# Side-chain replacements in a minibinder for a WYL domain-containing protein

The target is a WYL domain-containing protein from Pallidibacillus.

Target sequence: MQGLLIKCAVDKKPVEIIYQSKKGTISQRTILIKKVNQQQILAYCYQKRQIRSFIIEQILAVQPVKKRFTTPA

Starting minibinder sequence: SEEERLVRRLKRILGSENAALARAIIAGVRKSPEFRRSLRRILRRKFGVSEREVDELFRRMRRLPSNIYFDPRQARRLERILESMQ

Structure prediction before any mutation:
């Protein structure tokens, strides 16, 4: 898991994660990972439009982004 | 898409609108034989799904194209979530 996340951060590639919050809510997030350590990642969350931390042990799945993000002109 | 149809069916079976949960289940079925065995028991006993329908669902899920990473250590967490649902 961590090695995949580091590679995505270095490559500056957005990924989709399935994440469980501390409250137990499961959500799918599209993120651009900025930093990775052993316990957490720091990433821009496209849904929230802000930087957030995610606990690596709470990431259930990681998948490539299937659709290109449309950048506003 | 076939994935979207499977997500929709899982949502109906579980009585949940959470598509992310459905996608996590699909990932687990595809990547973890242990989770697949546990999910079969849960779907049969808790959600009343016939053995035939479970077999069909698992076959369809496993045929999906996949670049998904699933952490096998999360199988128990996903099990607990499913067992806690009403």
């Amino acid at each position: 898991m961590q090695g995949l996340l580091i590679k995505c951060a270095v490559d500056k590639k957005p990924v989709e994660i399935i994440y469980q919050s501390k409250k137990g809510t499961i959500s799918q997030r599209t993120i651009l990972i900025k930093k990775v350590n052993q316990q957490q990642i720091l990433a821009y969350c496209y849904q929230k439009r802000q930087i957030r931390s995610f606990i690596i042990e709470q990431i259930l799945a990681v998948q490539p982004v299937k659709k290109r993000f449309t950048t506003p002109a | 898409s076939e994935e979207e149809r499977l997500v929709r069916r899982l949502k109906r079976i579980l009585g949940s609108e959470n598509a992310a949960l459905a996608r996590a289940i699909i990932a687990g079925v595809r990547k973890s034989p242990e989770f697949r065995r546990s999910l079969r028991r849960i779907l049969r006993r808790k959600f009343g799904v016939s053995e035939r329908e479970v077999d069909e669902l698992f076959r369809r899920m496993r045929r999906l194209p996949s670049n998904i990473y699933f952490d096998p250590r999360q199988a128990r967490r996903l099990e607990r979530i499913l067992e806690s649902m009403q």

The structures here are computer models, so every effect on binding is a prediction and not a measurement.

## 1. Design at positions 71 and 77

Changing the binder's D to H at position 71 and R to Y at position 77 is predicted to destabilize the complex strongly. In the parent sequence, loop residue D71 forms a backbone hydrogen bond with target L60, while R77 in helix 5 hydrogen-bonds to target Q20. The variant cannot be placed reliably on the target. A rigid tyrosine may be a poor substitute for arginine's flexible reach, but either replacement could be responsible.

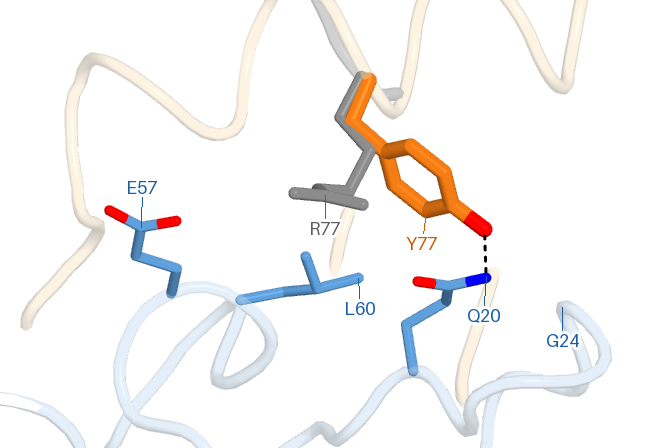
R to Y at position 77 near target Q20, E57 and L60, with the old side chain gray, the new one orange and target residues blue. Dashes in these pictures mark polar contacts in a single prediction; the text goes by what most predictions agree on, which may be fewer bonds.

## 2. Design at positions 27, 68 and 69

Together, A to E at position 27, I to Y at position 68 and Y to E at position 69 are predicted to destabilize the complex. Binder Y68 reaches farther than isoleucine, adding hydrogen bonds to target E16 and Q28. However, binder E69 loses the tyrosine's contact with target M1, and E27 finds no lasting partner. Contacts with target P64 and K66 also disappear. Putting a charge beside the nonpolar target L4 may cost more than the new bonds return.

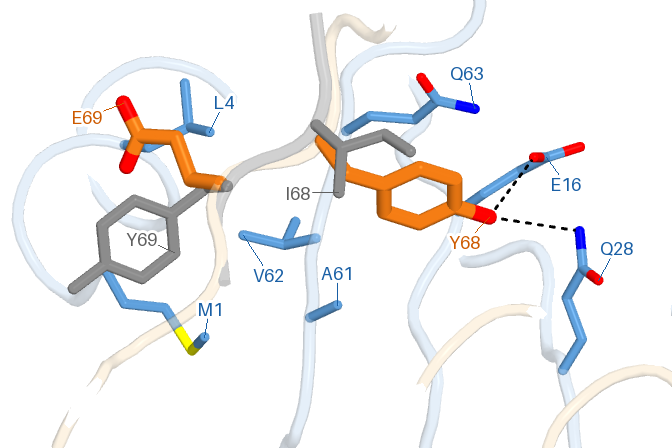
I to Y at position 68 and Y to E at position 69, with target M1, L4, E16, Q28 and Q63.

## 3. Design at position 74

A single replacement, Q to E at position 74, is predicted to destabilize the complex severely. Binder Q74, in helix 5, lies against target L60 and hydrogen-bonds to the backbone of target E57. With glutamate, no dependable binding arrangement emerges. The two side chains are nearly the same size, so charge is the likely problem: a carboxylate would face both a greasy leucine and an acidic neighbor.

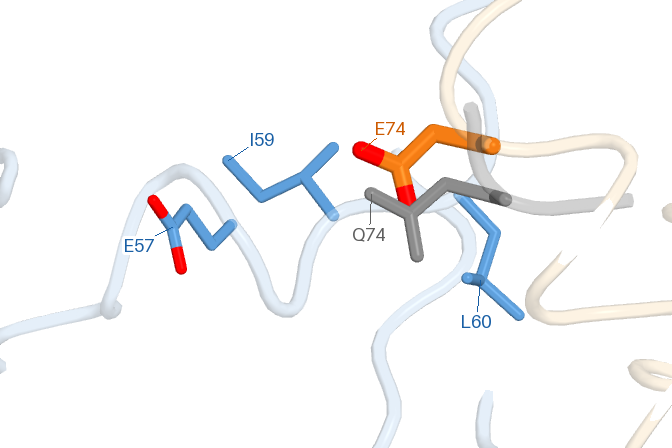
Q to E at position 74, beside target E57, I59 and L60.

## 4. Design at positions 24 and 27

With A to E at position 24 and A to D at position 27, the prediction is a strongly destabilized complex. These helix 2 alanines face nonpolar surface, with binder A24 against target I18 and binder A27 grazing target A61. The variant's placement is uncertain, plausibly because acids there would shed water without gaining a compensating partner.

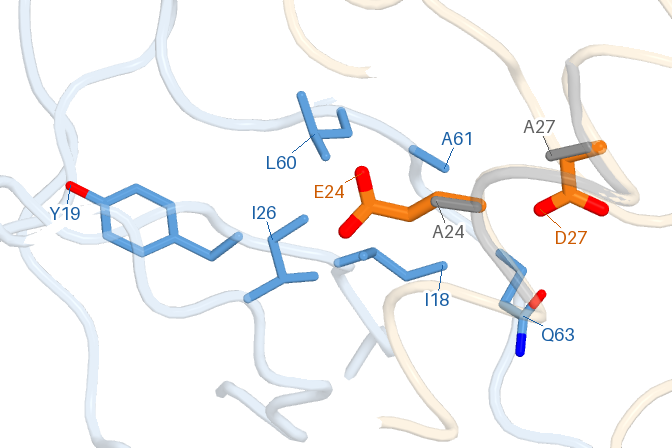
A to E at position 24 and A to D at position 27, overlaid on the parent's pose near target I18, L60 and A61.

## 5. Design at position 20

Replacing A with P at position 20 is predicted to stabilize the complex. Proline covers the same target strand residues as alanine: I26, S27 and Q28. Elsewhere, binder A24 reaches target L60 and binder R77 engages target E57 and Q58, although binder D71 loses its backbone bond. Proline often suits the start of a helix and may steady helix 2 here. This design becomes the parent sequence.

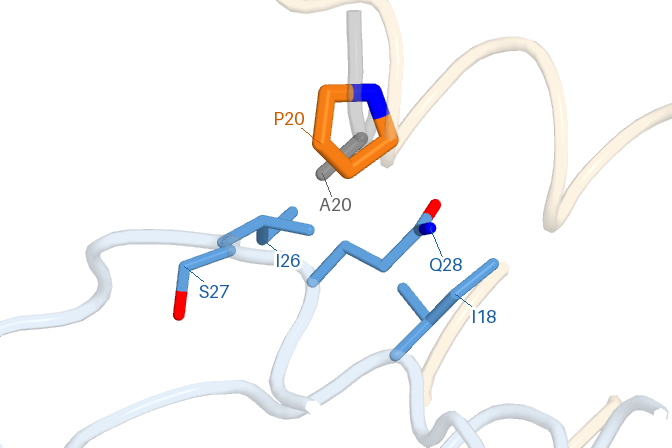
A to P at position 20, facing target I26, S27 and Q28.

## 6. Design at positions 24 and 74

The pairing of A to V at position 24 with Q to A at position 74 is predicted to stabilize the complex. Valine presents more nonpolar surface to the same target residues, I18 and L60. Binder A74 gives up glutamine's hydrogen bond but stays against target L60, and binder D71 regains its backbone bond to that leucine. A snugger hydrophobic fit is a reasonable explanation, though neither replacement is tested alone. Both carry forward.

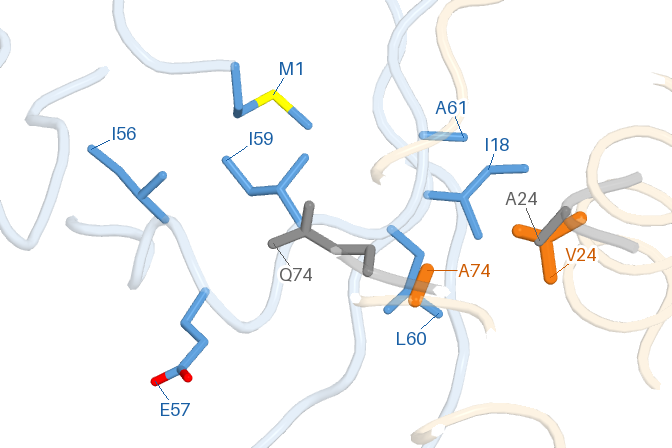
Q to A at position 74 and A to V at position 24, around target I18, E57 and L60.

## 7. Design at positions 24 and 69

V to F at position 24, combined with Y to H at position 69, is predicted to destabilize the complex greatly. In the parent sequence, binder V24 fits against target I18 and L60, while binder Y69 covers target M1 and L4 and hydrogen-bonds to the M1 backbone. The model cannot settle on a position for the variant. Phenylalanine may crowd its site, and histidine offers a smaller, more polar ring.

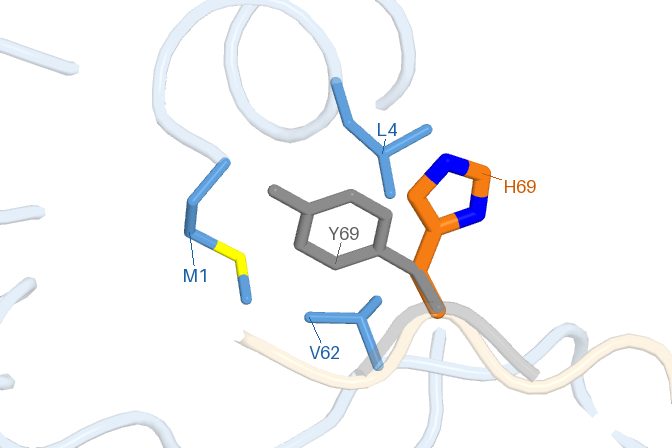
Y to H at position 69, near target M1, L4 and V62.

## 8. Design at positions 18, 69 and 70

A large destabilization is predicted for N to T at position 18, Y to F at position 69 and F to L at position 70. Binder T18 loses asparagine's hydrogen bond to the target I26 backbone. Binder F69 keeps its nonpolar contacts but lacks the hydroxyl for bonding to the target M1 backbone, and L70 remains peripheral. Helix 2 also loses some contact with target Q28 and L60. The missing hydrogen bonds may have helped align the binder.

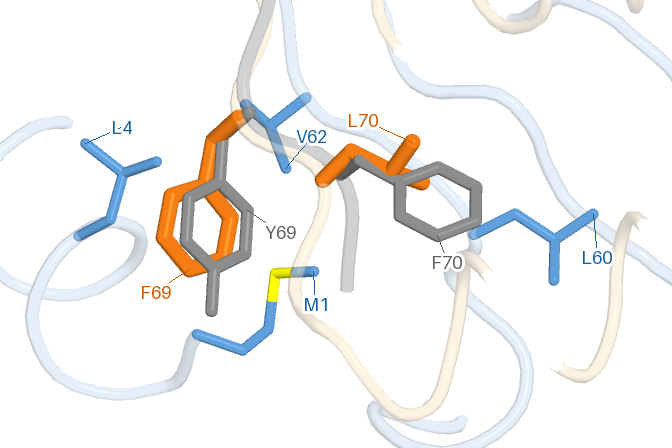
Y to F at position 69 and F to L at position 70, with target M1, L4, L60 and V62.

## 9. Design at position 68

Shortening I to V at position 68 is predicted to leave stability essentially unchanged. This loop residue still rests against target Q63 but no longer reaches target A61, suggesting that the latter contact contributes little. The parent sequence keeps isoleucine.

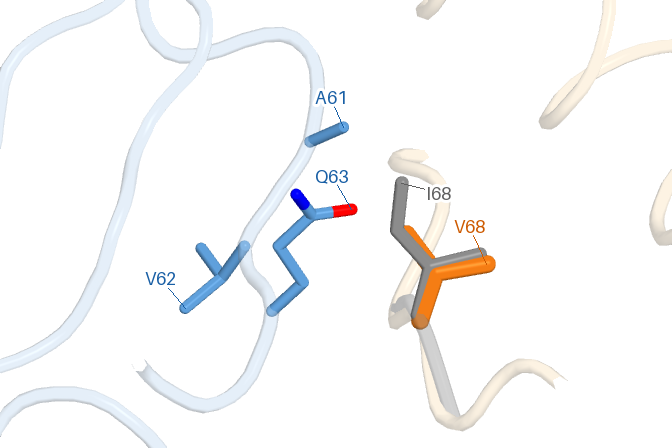
I to V at position 68, alongside target A61, V62 and Q63.

## 10. Design at position 70

On its own, F to L at position 70 has no appreciable predicted effect on the complex. Both side chains only brush target L60. Binder R73 gains a salt bridge to target E57, while binder R77 loses its hydrogen bond to target Q20. This neutral result points toward positions 18 and 69 as the trouble in design 8. The replacement is not kept.

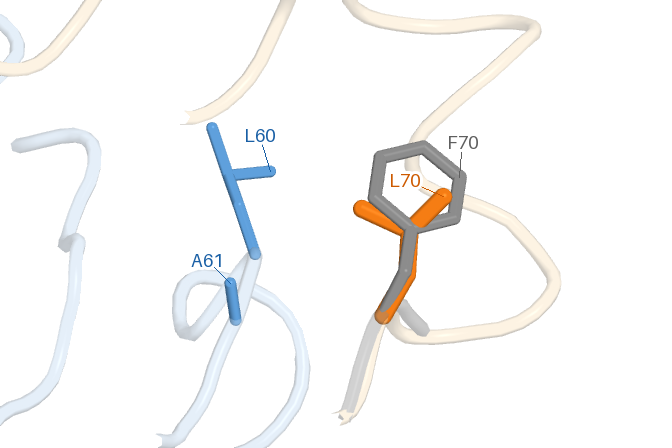
F to L at position 70, near target L60 and A61.

## 11. Design at positions 23 and 78

R to L at position 23 plus L to V at position 78 is predicted to destabilize the complex. Before and after, position 23 only skims target I18 and Q28, and position 78 skims target L60. Binder L21 loses contact with target I26, while binder R73 gains a salt bridge to target E57. These contacts offer no clear explanation, though valine's weaker preference for helices could play a part.

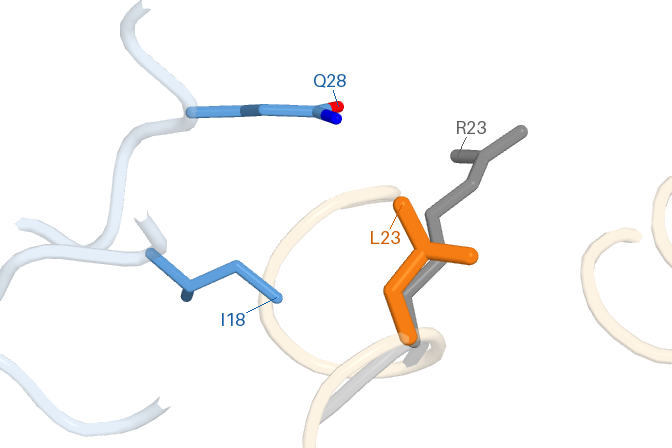
R to L at position 23, close to target I18 and Q28.

## 12. Design at positions 21 and 24

Changing L to S at position 21 and V to Y at position 24 is predicted to destabilize the complex sharply, leaving its geometry uncertain. Serine removes the hydrophobic side chain that met target I26, and tyrosine puts a large ring where valine met target I18 and L60. Helix 2 may have too little bulk at one site and too much at the other.

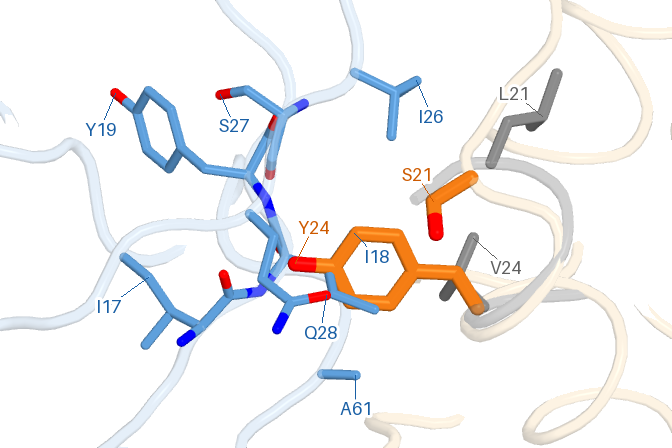
V to Y at position 24 and L to S at position 21, overlaid on the parent's pose near target I18 and I26.

## 13. Design at positions 24, 73 and 78

The complex is predicted to be heavily destabilized by V to T at position 24, R to E at position 73 and L to F at position 78. No trustworthy pose remains to inspect. Threonine brings a hydroxyl to the nonpolar target I18 and L60, binder E73 could repel target E57, and binder F78 adds bulk near target L60. Any of these could contribute.

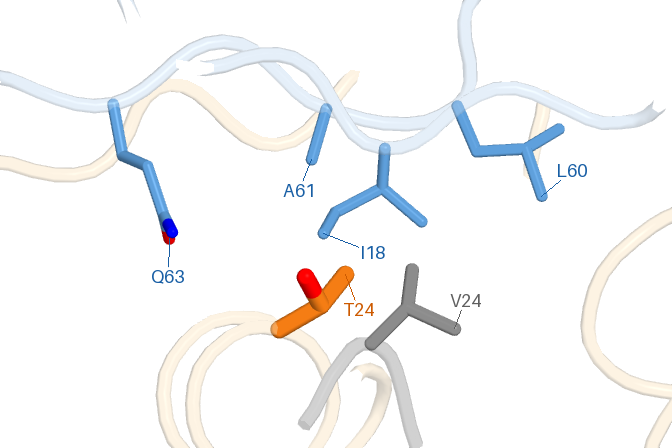
V to T at position 24, among target I18, L60 and A61.

## 14. Design at positions 11, 67 and 68

Combining K to M at position 11, N to P at position 67 and I to V at position 68 is predicted to stabilize the complex. Position 11 has no persistent target contact in either form. Binder P67 meets target P64 as asparagine did, V68 retains target Q63, and binder R73 gains a salt bridge to target E57. Because the valine was neutral alone, the benefit may come from proline stiffening the loop or methionine affecting the binder's fold. All three enter the parent sequence.

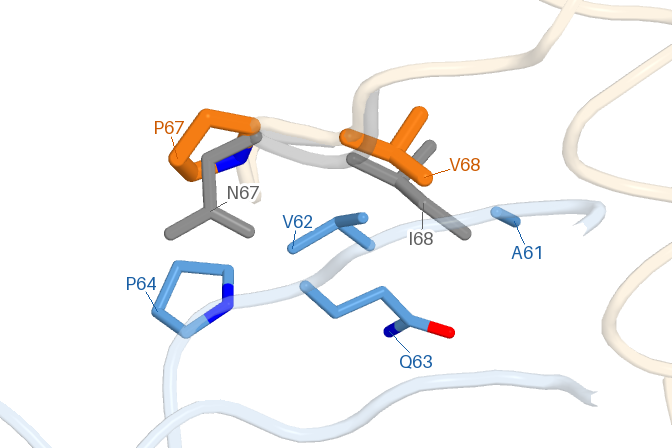
I to V at position 68 and N to P at position 67, beside target Q63 and P64.

## 15. Design at position 78

Introducing L to E at position 78 is predicted to destabilize the complex drastically. Binder L78 makes only glancing contact with target I26, yet the variant has no well-defined placement. The leucine may help hold helix 5 against the rest of the binder, or a charge may be poorly tolerated so near the hydrophobic interface.

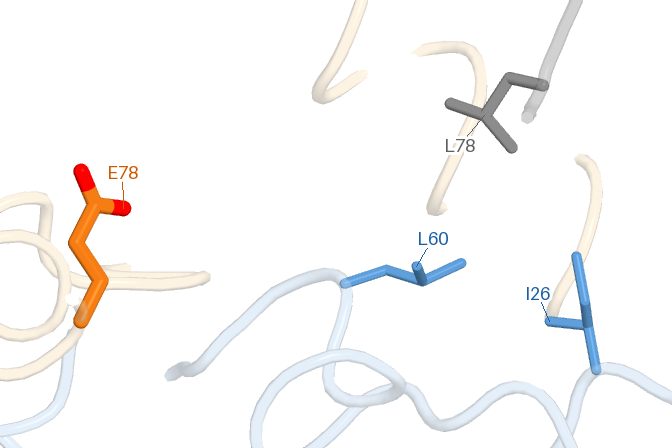
L to E at position 78, overlaid on the parent's pose near target I26 and L60.

## 16. Design at positions 65 and 72

Two replacements, P to S at position 65 and P to A at position 72, are predicted to stabilize the complex. Neither position contacts the target steadily, before or after. However, binder R73 now hydrogen-bonds to the backbones of target E57 and I59, and binder R77 reaches target Q58, while binder D71 lets go of target L60. Removing the prolines may allow the loop and helix 5 to settle differently. Both replacements are retained.

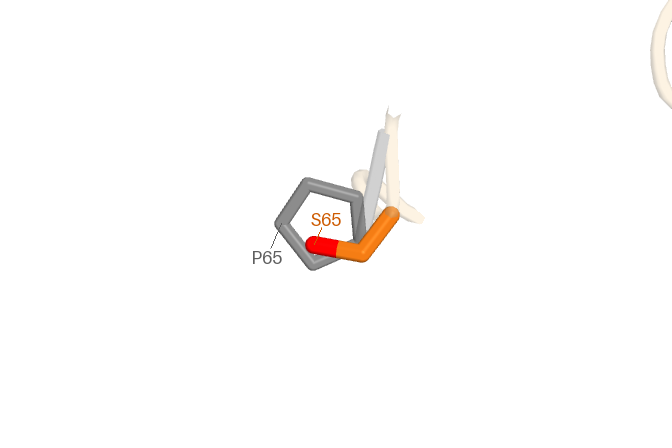
P to S at position 65, with no target residue close enough to be drawn.

## 17. Design at positions 66 and 77

For S to E at position 66 with R to E at position 77, the prediction is a destabilized complex. Binder E66 gains a salt bridge to target K66. Binder E77 still hydrogen-bonds to target Q20 but loses arginine's contacts with target E57, Q58 and L60, and binder R73 loses its bonds to the target backbone. A salt bridge at the edge apparently cannot offset the disruption along helix 5.

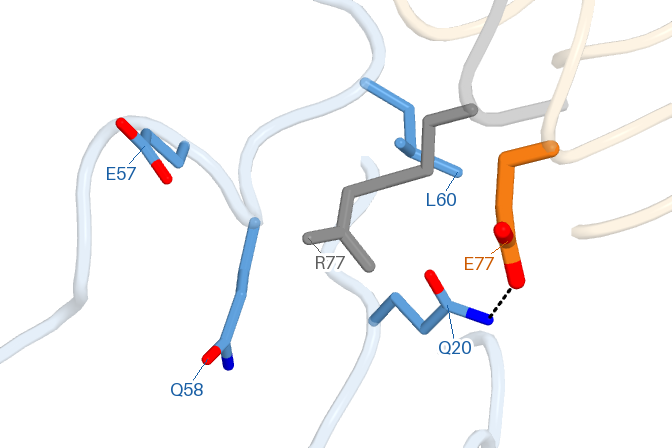
R to E at position 77, with target Q20, E57, Q58 and L60.

## 18. Design at position 21

Exchanging L for M at position 21 is predicted to destabilize the complex. Both residues touch target I26, but binder R73 loses its bonds to the target backbone and binder R77 leaves target Q58, while binder D71 returns to target L60. Leucine's branched shape may seat the binder better than flexible methionine, although the local contact does not show why.

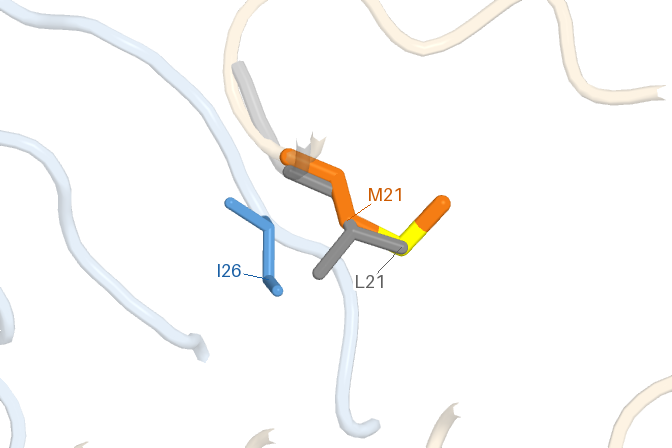
L to M at position 21, against target I26.

## 19. Design at positions 21 and 74

L to F at position 21 together with A to M at position 74 is predicted to destabilize the complex substantially. Binder F21 keeps contact with target I26, and binder M74 extends beyond target L60 to target M1 and A61. Yet binder R73 again loses its bonds to the target backbone. The added bulk may prop helix 5 out of position.

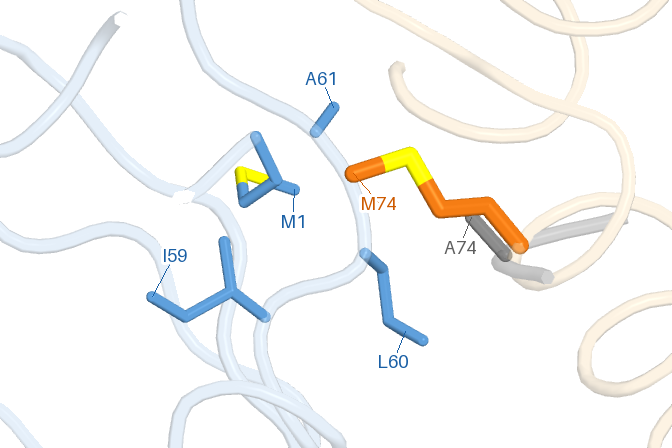
A to M at position 74, near target M1, L60 and A61.

## The resulting binder

Design 16 is the best overall, combining the replacements from designs 5, 6, 14 and 16. It is predicted to form a much more stable complex than the starting sequence, and its interface is modeled with confidence.

Final sequence: SEEERLVRRLMRILGSENAPLARVIIAGVRKSPEFRRSLRRILRRKFGVSEREVDELFRRMRRLSSPVYFDARAARRLERILESMQ

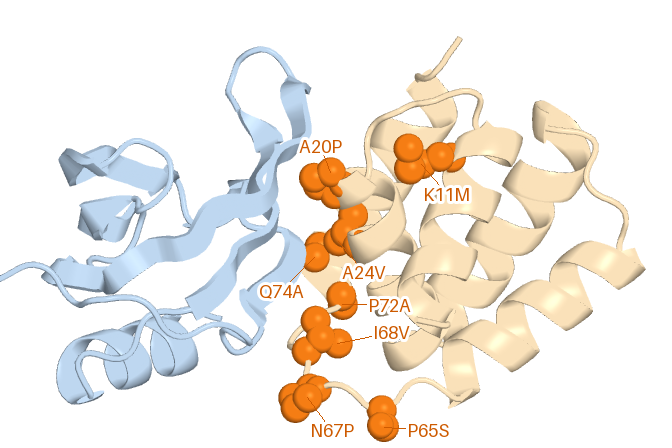
The final complex, with the target pale blue, the binder pale orange and side chains that differ from the start as orange spheres.

## What this target favors in a binder

The predictions favor compact nonpolar side chains over the target's strands. On the binder, that means proline at position 20 against target I26 through Q28, leucine at 21 and isoleucine at 81 against target I26, valine at 24 against target I18 and L60, and alanine at 74 beside target L60.

In the binder's loops, the favored designs keep N18 bonded to the target I26 backbone, and Y69 covering target M1 and L4 while pairing its backbone with target V62. Proline at 67 suits target P64, and either valine or isoleucine serves at 68. Along helix 5, arginines at 73 and 77 supply hydrogen bonds to target Q20 and the backbone around target E57.

The clearest things to avoid, each predicted to destabilize the complex alone, are glutamate at binder position 74 or 78 and methionine at 21. Aromatic or polar residues at 24, and the loss of Y69 or either arginine, also look unfavorable, though these appear only alongside other replacements. Overall, the models favor a close fit with well-placed hydrogen bonds over simply adding bulk or contacts.